# Reading a nanobody interface on a Bola-like protein, one mutation at a time

The target is a Bola-like protein from unclassified Coemansia.

Target sequence: MSSLPDDIKLKAEAEFPGCQVFLDDISGGCGAMYRVTLVWDGFEGMNRLKKHQRVNAAFKAEIAKMHAFEQKTFTKAQYEEELAKTATNPEETQ

Starting nanobody, the first template: QVQLQESGGGLVQAGGSLRLSCAASERLSDFQSMGWFRQGPGKEREFAAAIIIFVGTTYYADSVKGRFTISRDNDKNTVYLQMNSLKPDDTAVYYCAAIRGPNLRFRPTPSSFDYWGQGTQVTVSS

A model of the two together, with the target as the first chain:
């Protein structure tokens, strides 16, 4: 018997080959509200609408079981840029 | 349950080298980041080095840049810290730590890390 988080991770590996996927339960433990974060260079060249549609299509069955679904999508370069912003924060080096 | 196990600590003379290993009980790809912190006598735990697992980007504290190198071997679920040109001030308990994520802004502070090893002692003698 697979859980919804396990199904999402398997689907991510199949639909976004070579991606990094993160899954957050945003329901406070009820299991019905999730945020998926995907890092995948296949998003390169896609506008927001196309990324949204691609992700929703990949997780259609899983989203149907949820109260809420949020997504965050990045290429590898965008992901590195986001992470680097706080690593070089002057407050942490002073 | 995530477990991180450090090894490779010991006594070494100043100018020497040592390689620390941190074995994770899960695939490294389950983590956003892994890194090393250290706590010297009478000091607070401080950041030494980290690697962003998926992309391989590394970060270093100024005090160790050019001397320490962090790396990973995904097949062995292990992260390494190669420490060269060791100084007495490098004497500390070295802790492996990991962030599961998603923490989309990397902050090299102890409070940012979710999982911790028990530490391995490194002593650098003159």
């Amino acid at each position: 018997m697979s859980s919804l988080p396990d199904d999402i991770k398997l689907k991510a590996e199949a639909e976004f080959p070579g991606c990094q996927v993160f899954l957050d339960d945003i329901s406070g433990g009820c299991g019905a509200m999730y945020r998926v974060t995907l890092v995948w260079d296949g998003f390169e060249g896609m506008n927001r609408l196309k990324k949204h549609q691609r992700v929703n299509a990949a997780f259609k069955a899983e989203i149907a079981k949820m109260h809420a679904f949020e997504q965050k999508t990045f290429t590898k370069a965008q992901y590195e840029e986001e992470l680097a912003k706080t690593a070089t924060n002057p407050e942490e080096t002073q | 349950q995530v477990q991180l196990q450090e090894s490779g600590g010991g006594l070494v003379q100043a100018g020497g080298s040592l390689r620390l290993s941190c074995a994770a009980s899960e695939r490294l790809s389950d983590f956003q980041s892994m890194g090393w912190f250290r706590q010297g006598p009478g000091k607070e735990r401080e950041f030494a080095a980290a690697i962003i697992i998926f992309v391989g980007t590394t970060y270093y504290a100024d005090s160790v840049k050019g001397r320490f190198t962090i790396s990973r071997d995904n097949d062995k679920n292990t992260v390494y810290l190669q420490m060269n040109s060791l100084k007495p001030d490098d004497t500390a308990v070295y802790y492996c730590a990991a962030i599961r994520g998603p923490n989309l802004r990397f902050r090299p502070t102890p409070s940012s890390f979710d999982y911790w090893g028990q530490g391995t002692q490194v002593t650098v003698s003159s």

Every structure and every binding outcome below is a computed prediction from modelled complexes of the two proteins, not a measurement.

## Step 1: I52R

Q: Residue 52 lies in the binder's CDR2. What happens when its isoleucine becomes arginine?

A: The predicted effect is strongly negative, so the template stays as it is. Ile52 rests against Tyr79 and Leu83 on a helix of the target. With Arg52 the model no longer settles on a trustworthy placement, so there are no new contacts to read. A likely reason is that a long, charged side chain is a poor substitute for a compact greasy one beside Leu83.

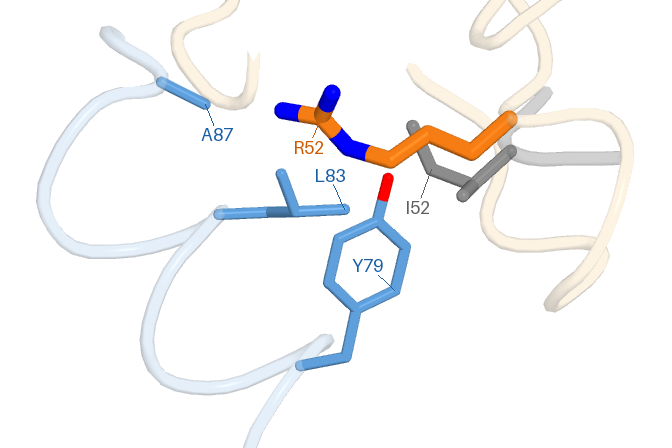
I52R in close-up, with the old side chain in gray, the new one in orange and the target's Tyr79, Leu83 and Ala87 in blue. Throughout, dashed lines are the polar contacts of just the one model drawn; the text follows the consensus of the predictions, so the two can differ.

## Step 2: S29H, F54N and G101W

Q: Three mutations arrive together, one in each CDR: S29H in CDR1, F54N in CDR2 and G101W in CDR3. How does the binder respond?

A: The combination is predicted to be severely damaging, and the template is kept. In the template, the backbone of Ser29 hydrogen-bonds to Gln20, Phe54 covers Gly18, Cys19, Gln20, Val39 and Lys76, and Gly101 only grazes Phe22. The triple mutant has no reliable modelled pose. Replacing the broad Phe54 with small, polar asparagine may contribute, but nothing here separates the three mutations.

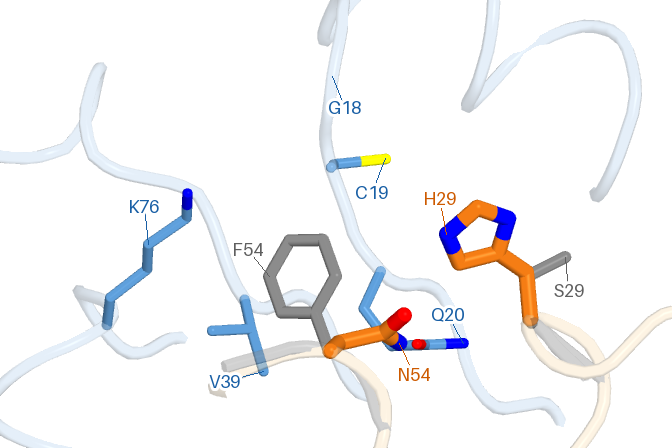
F54N and S29H, with the variant laid onto the earlier design's pose, near the target's Gly18, Cys19, Gln20, Val39 and Lys76.

## Step 3: F54M

Q: Now residue 54 in CDR2 changes alone, from phenylalanine to methionine. Does a flexible nonpolar side chain serve as well?

A: Predicted binding is reduced, and Phe54 remains in the template. Met54 still touches Cys19, Gln20, Val39 and Lys76, and it swaps Gly18 for Tyr79. Meanwhile Ile52 loses its own contact with Tyr79, although the backbone of Phe31 gains a hydrogen bond to Gln20. Since most contacts survive, the aromatic ring itself may be what suits this patch.

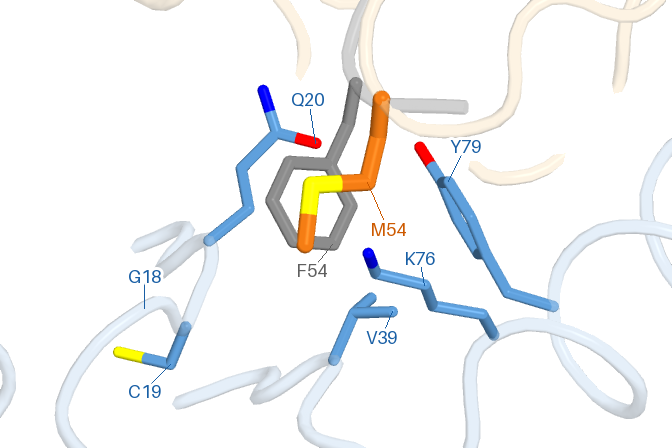
F54M in close-up, with the target's Gly18, Cys19, Gln20, Val39, Lys76 and Tyr79.

## Step 4: L28T

Q: Residue 28 is in CDR1. What does exchanging its leucine for threonine do?

A: Predicted binding is improved, and L28T joins the template. Neither Leu28 nor Thr28 holds a steady contact with the target, and the one recorded change is a loss, that of Ile52 against Tyr79. The contacts therefore do not explain the gain.

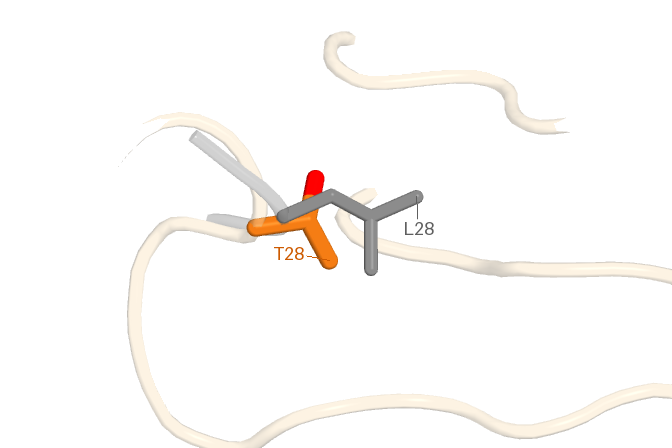
L28T in close-up, where no target residue is close enough to be drawn.

## Step 5: R105F

Q: In CDR3, arginine 105 becomes phenylalanine. Does trading charge for an aromatic ring matter here?

A: Predicted binding is essentially unchanged, and the template keeps Arg105. Both side chains lie against Thr86 of the target. Around them, the backbone of Phe31 gains a hydrogen bond to Gln20, and Arg107 picks up Pro90 and a hydrogen bond to Thr93. Contact with Thr86 apparently does not require a charge.

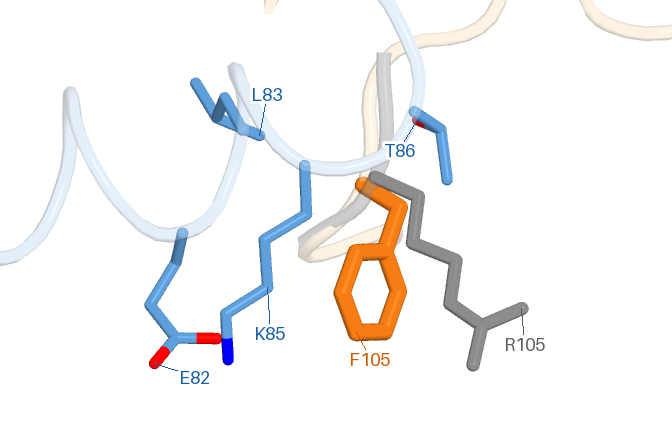
R105F in close-up, with the target's Glu82, Leu83, Lys85 and Thr86.

## Step 6: Y59R, F106W and P108V

Q: Three mutations come together again: Y59R in CDR2, with F106W and P108V in CDR3. What is their joint effect?

A: The predicted effect is strongly positive, and all three enter the template. Tyr59 had touched Ala87; Arg59 hydrogen-bonds through its side chain to the backbone of Ala87 and reaches Thr88. Trp106 keeps Phe106's packing on Leu83 and Ala87 and its backbone hydrogen bond to Thr86. It loses a backbone pairing with Ala87 but adds a side-chain hydrogen bond to the backbone of Leu83, something phenylalanine cannot make. Residue 108 moves from Pro90 to Ala87 and Asn89. Some contacts of Leu104, Arg105 and Arg107 disappear. The gain belongs to the set, not yet to any one member.

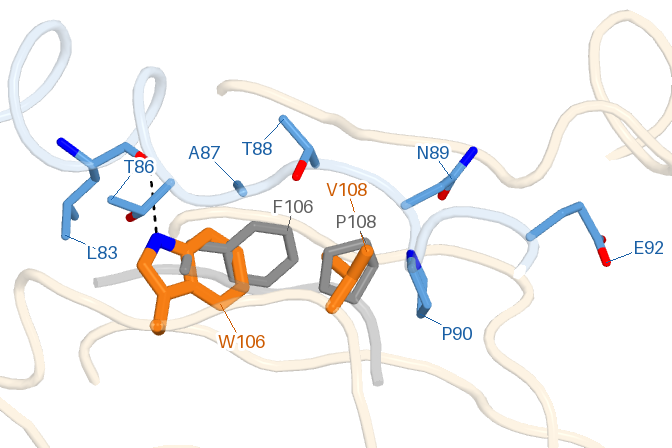
F106W and P108V in close-up, with the target's Leu83, Thr86, Ala87, Thr88, Asn89, Pro90 and Glu92.

## Step 7: R59Y

Q: Residue 59 in CDR2 now goes from arginine back to the original tyrosine, while Trp106 and Val108 stay. Is that a step back?

A: No, predicted binding is improved again, and Tyr59 returns to the template. The side-chain hydrogen bond to Ala87 is gone, but Tyr59 packs on both Ala87 and Thr88, and Val108 gains a backbone-to-backbone hydrogen bond with Ala87. Leu104 loses its backbone hydrogen bond to Thr86. An aromatic surface may suit this small loop patch better than a charge does.

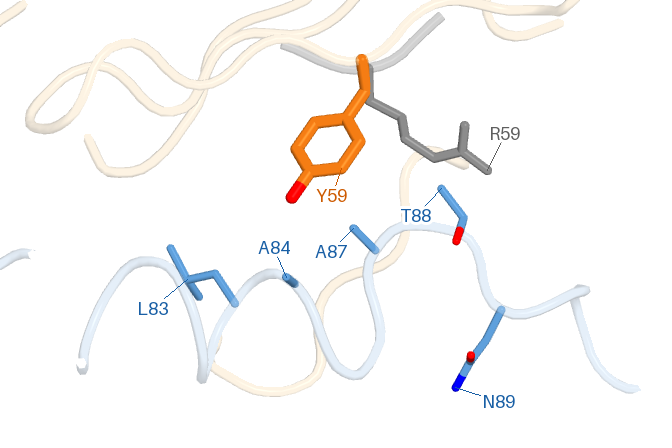
R59Y in close-up, with the target's Leu83, Ala84, Ala87, Thr88 and Asn89.

## Step 8: Y59Q

Q: The same CDR2 position is tried with glutamine, which is polar but uncharged. Can it stand in for tyrosine?

A: It is predicted to be severely damaging, so Tyr59 stays. Gln59 merely brushes Ala87 and Thr88. Elsewhere, Asp30 loses its salt bridge with Lys9 and Trp106 its side-chain hydrogen bond to Leu83, while Leu104 gains Tyr79 and Arg105 gains Thr86. Without the ring, glutamine probably offers too little surface to this patch.

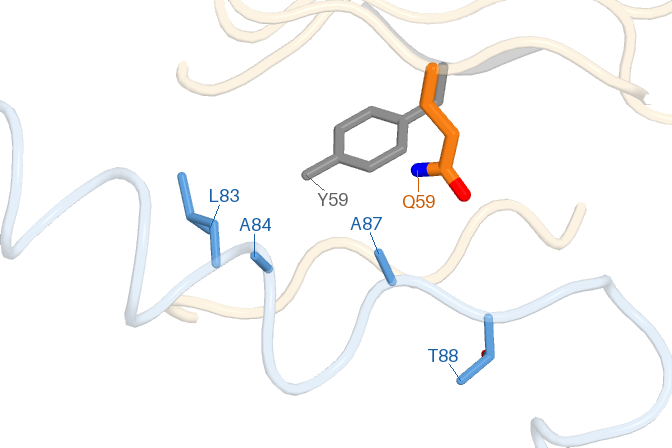
Y59Q in close-up, with the target's Leu83, Ala84, Ala87 and Thr88.

## Step 9: V108P

Q: Residue 108 in CDR3 reverts from valine to proline. What does the binder lose?

A: Very little, as predicted binding is about the same; the template retains Val108. The backbone pairing with Ala87 disappears and Pro108 only skims Thr86 and Ala87. Tyr59 also loses Thr88, while Ile52 gains Tyr79. Read alongside steps 6 and 7, this suggests that F106W carries much of the earlier gain, since neither Arg59 nor Val108 seems essential to it.

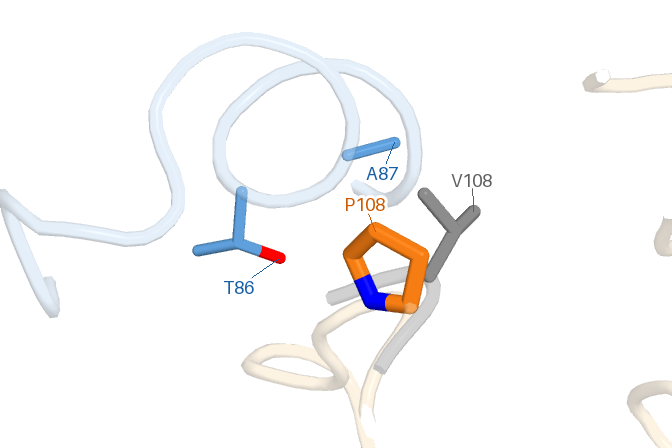
V108P in close-up, with the target's Thr86 and Ala87.

## Step 10: L104M

Q: Leucine 104, in CDR3, becomes methionine. Does a longer nonpolar side chain change the outcome?

A: The mutation is tolerated, with no clear predicted change, and Leu104 stays. Leu104 sits on Phe74; Met104 keeps that contact and adds Tyr79, Leu83 and a backbone hydrogen bond to Thr86. More contacts do not bring a better prediction here. Both side chains are nonpolar, which may be what matters.

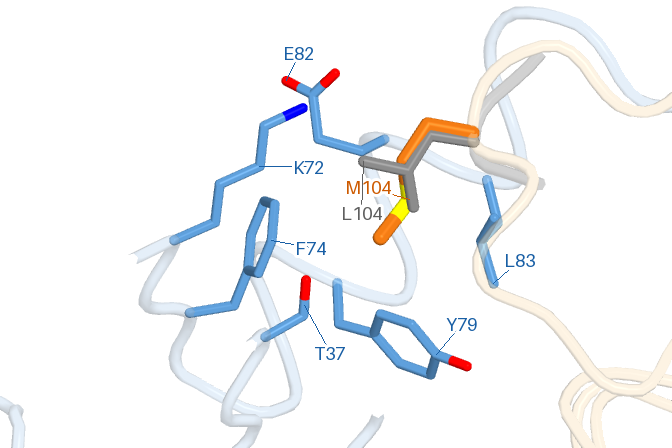
L104M in close-up, with the target's Thr37, Lys72, Phe74, Tyr79, Glu82 and Leu83.

## Step 11: Q32F, W106F and V108L

Q: This step combines Q32F in CDR1 with W106F and V108L in CDR3. Where does the trio lead?

A: Predicted binding is greatly reduced, and none of the three is kept. Phe32 holds Phe22 and Leu83 and adds Tyr79. Phe106, however, retains only Ala87, losing Leu83 and both hydrogen bonds that Trp106 made. Leu108 gives up Ala87 for Thr88 and Pro90. The loss of tryptophan fits the pattern of step 6, but the trio cannot be untangled.

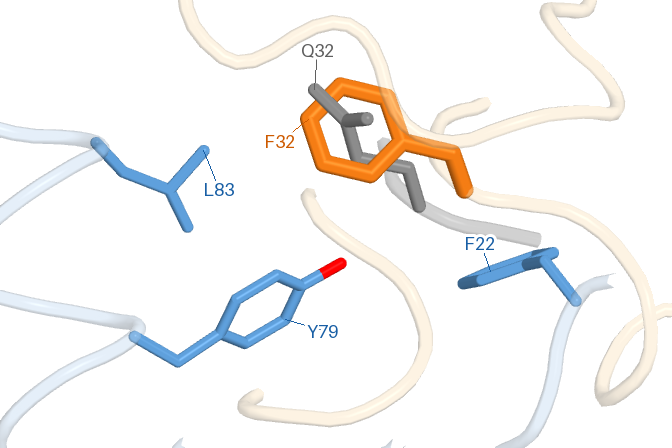
Q32F in close-up, with the target's Phe22, Tyr79 and Leu83.

## Step 12: P102H

Q: In CDR3, proline 102 is replaced by histidine, a larger and more polar residue. How does it fare?

A: It is predicted to be severely damaging, and Pro102 remains. On paper His102 looks well connected: it keeps Phe22, adds Thr37 and hydrogen-bonds to Asp24, where Pro102 simply packs on Phe22 and Asp24. Arg100 does move near Lys9, placing like charges together, but Arg27 leaves a similar clash. The contacts do not account for so large a drop.

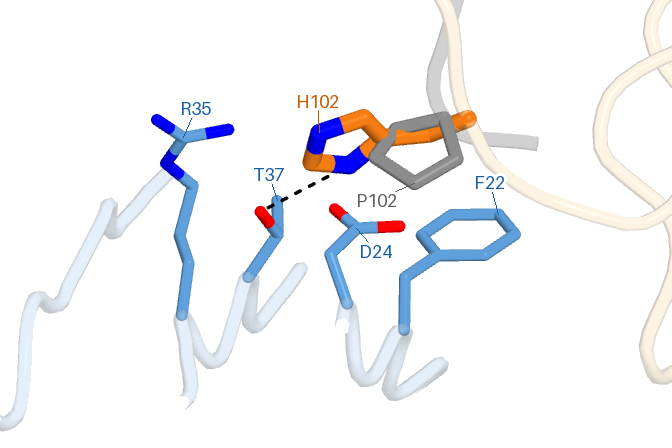
P102H in close-up, with the target's Phe22, Asp24, Arg35 and Thr37.

## Step 13: R100K

Q: Arginine 100 in CDR3 becomes lysine, preserving the positive charge. Is the exchange noticed?

A: Predicted binding is unchanged, and Arg100 stays in the template. Either side chain makes only a glancing contact with Phe22, while Ile52 gains Tyr79. So slight a contact probably leaves little to lose.

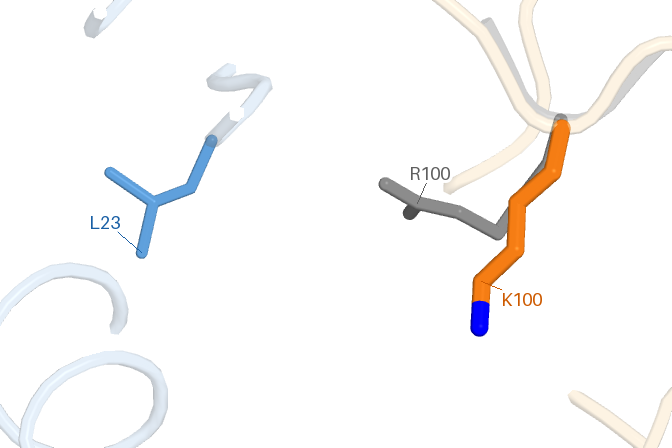
R100K in close-up, with the target's Leu23.

## Step 14: Y59D

Q: Residue 59 in CDR2 is tested once more, this time as aspartate. What does a short, negatively charged side chain do there?

A: The predicted effect is negative, and Tyr59 is retained. Asp59 makes only fleeting contact with Ala87 and Thr88, much as Gln59 did. The shared feature of the two is the missing aromatic ring, which is the likelier cause.

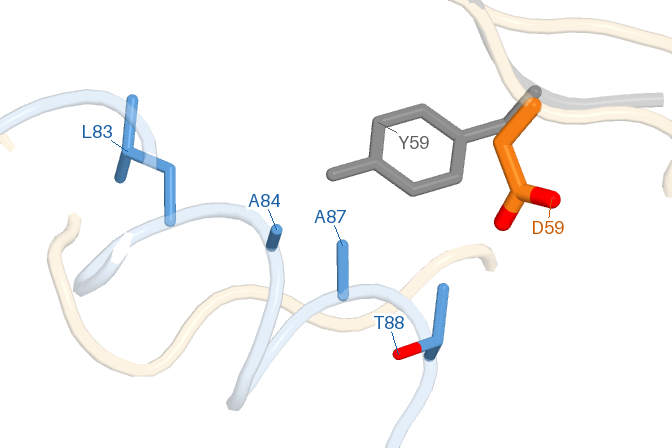
Y59D in close-up, with the target's Leu83, Ala84, Ala87 and Thr88.

## Step 15: F31Y

Q: Phenylalanine 31 in CDR1 becomes tyrosine, gaining a hydroxyl group. Does that help or hurt?

A: Neither, since the mutation is predicted to be tolerated; the template keeps Phe31. Before and after, the contact is a hydrogen bond from the binder's backbone to Gln20. Because the side chain does not make it, the exchange can plausibly pass unnoticed.

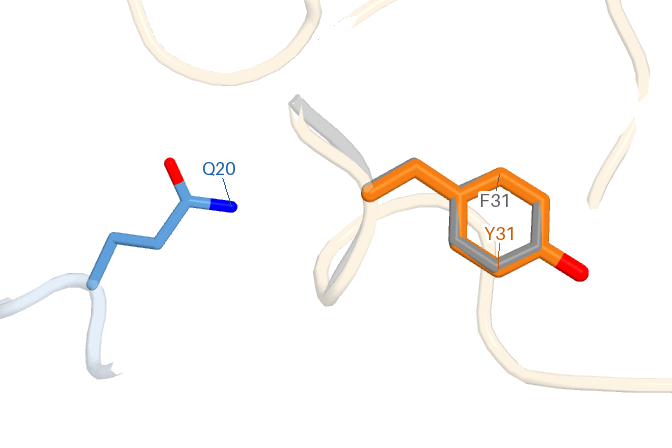
F31Y in close-up, with the target's Gln20.

## Step 16: R107F

Q: Arginine 107, in CDR3, becomes phenylalanine. Does this position accept a ring in place of a charge?

A: The mutation is predicted to be severely damaging, and Arg107 stays. Arg107 lies against Glu91, whose charge is opposite; Phe107 finds no steady partner. Tyr59 also loses Ala87 and Thr88, and Gln32 loses Phe22, although Phe54 and Leu104 gain contacts. Losing the attraction to Glu91 is a plausible part of the cause.

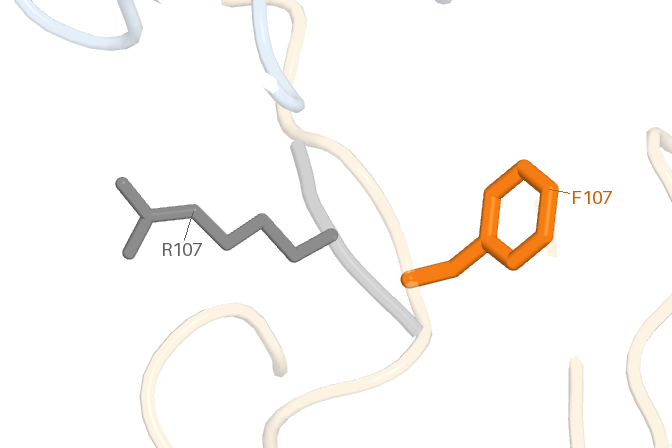
R107F, with the old binder laid onto the new pose and no target residue close enough to be drawn.

## Step 17: P102A

Q: Proline 102 in CDR3 is now changed to alanine, a small nonpolar residue. What follows?

A: Predicted binding is about the same, and Pro102 is kept. Ala102 still packs on Phe22, trades its packing on Asp24 for Thr37, and hydrogen-bonds to Asp24 through its backbone. Ile52 regains Tyr79. A small nonpolar residue seems sufficient here.

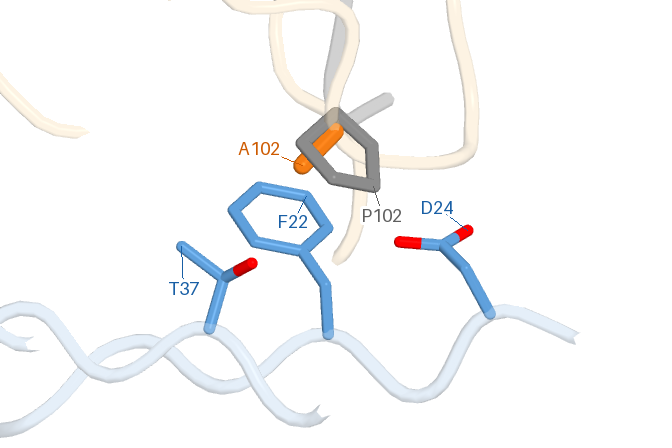
P102A in close-up, with the target's Phe22, Asp24 and Thr37.

## Step 18: S29R

Q: Serine 29 in CDR1 becomes arginine. Does the added bulk and charge matter?

A: Predicted binding is unchanged, and Ser29 stays. The backbone hydrogen bond to Gln20 is present in both models, and the new side chain adds no recorded contact, which may be why it has so little effect.

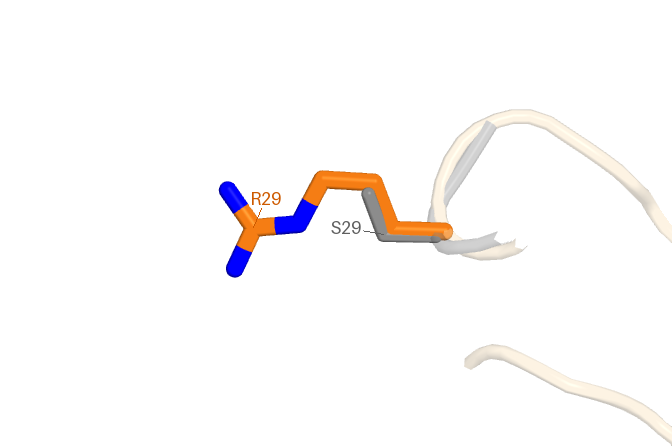
S29R in close-up, where no target residue is close enough to be drawn.

## Step 19: R105Q

Q: Residue 105 in CDR3 goes from arginine to glutamine. Is the charge missed?

A: It is not, as the mutation is predicted to be tolerated; the template keeps Arg105. Both side chains only skim Thr86, so there is little contact to disturb.

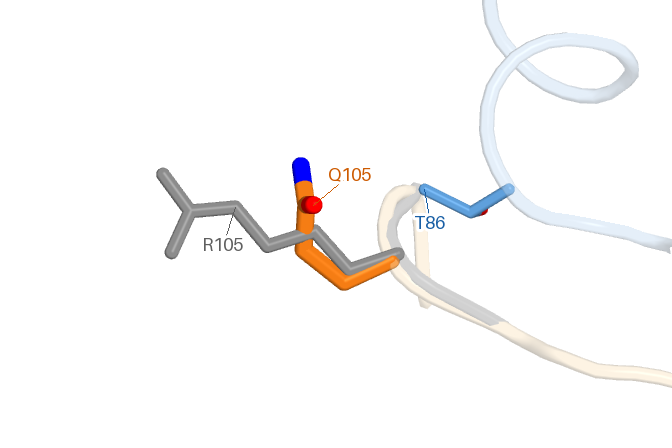
R105Q in close-up, with the target's Thr86.

## The final design

The template left standing is the best design overall, and its predicted binding is far better than that of the starting nanobody. It differs from the start by L28T, F106W and P108V.

Final sequence: QVQLQESGGGLVQAGGSLRLSCAASERTSDFQSMGWFRQGPGKEREFAAAIIIFVGTTYYADSVKGRFTISRDNDKNTVYLQMNSLKPDDTAVYYCAAIRGPNLRWRVTPSSFDYWGQGTQVTVSS

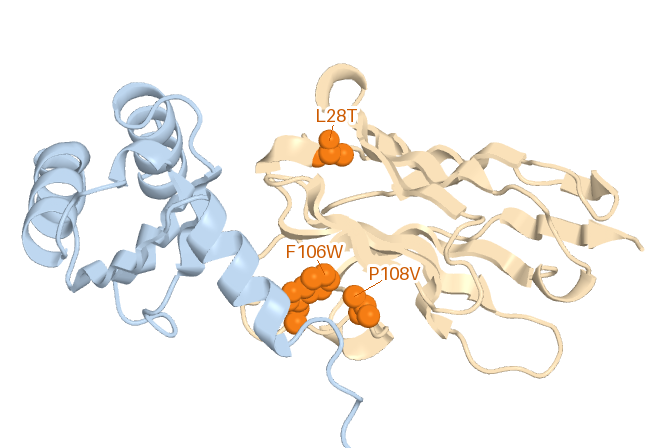
The whole final complex, with the target in pale blue, the binder in pale orange and the side chains that differ from the start as orange spheres.

## What this target wants from a binder

The predictions favor an aromatic side chain at binder position 59, where tyrosine covers Ala87 and Thr88 and outperforms arginine, glutamine and aspartate. They favor tryptophan at 106, reaching Leu83, Thr86 and Ala87, though that mutation was never tested alone. At 54, phenylalanine is preferred over methionine on the patch around Cys19, Gln20, Val39 and Lys76. Position 52 appears to want a nonpolar residue beside Leu83, and 107 an arginine near Glu91.

Other positions are more forgiving. Leucine or methionine serves at 104, proline or alanine at 102, and valine or proline at 108. Positions 29, 31, 100 and 105 accept the single changes tried. Threonine is favored over leucine at 28, for reasons the contacts do not show.

The predictions advise against arginine at 52, histidine at 102, phenylalanine at 107 and the loss of the ring at 59. They also caution against counting contacts: L104M gains several without benefit, and P102H gains a hydrogen bond yet fares far worse.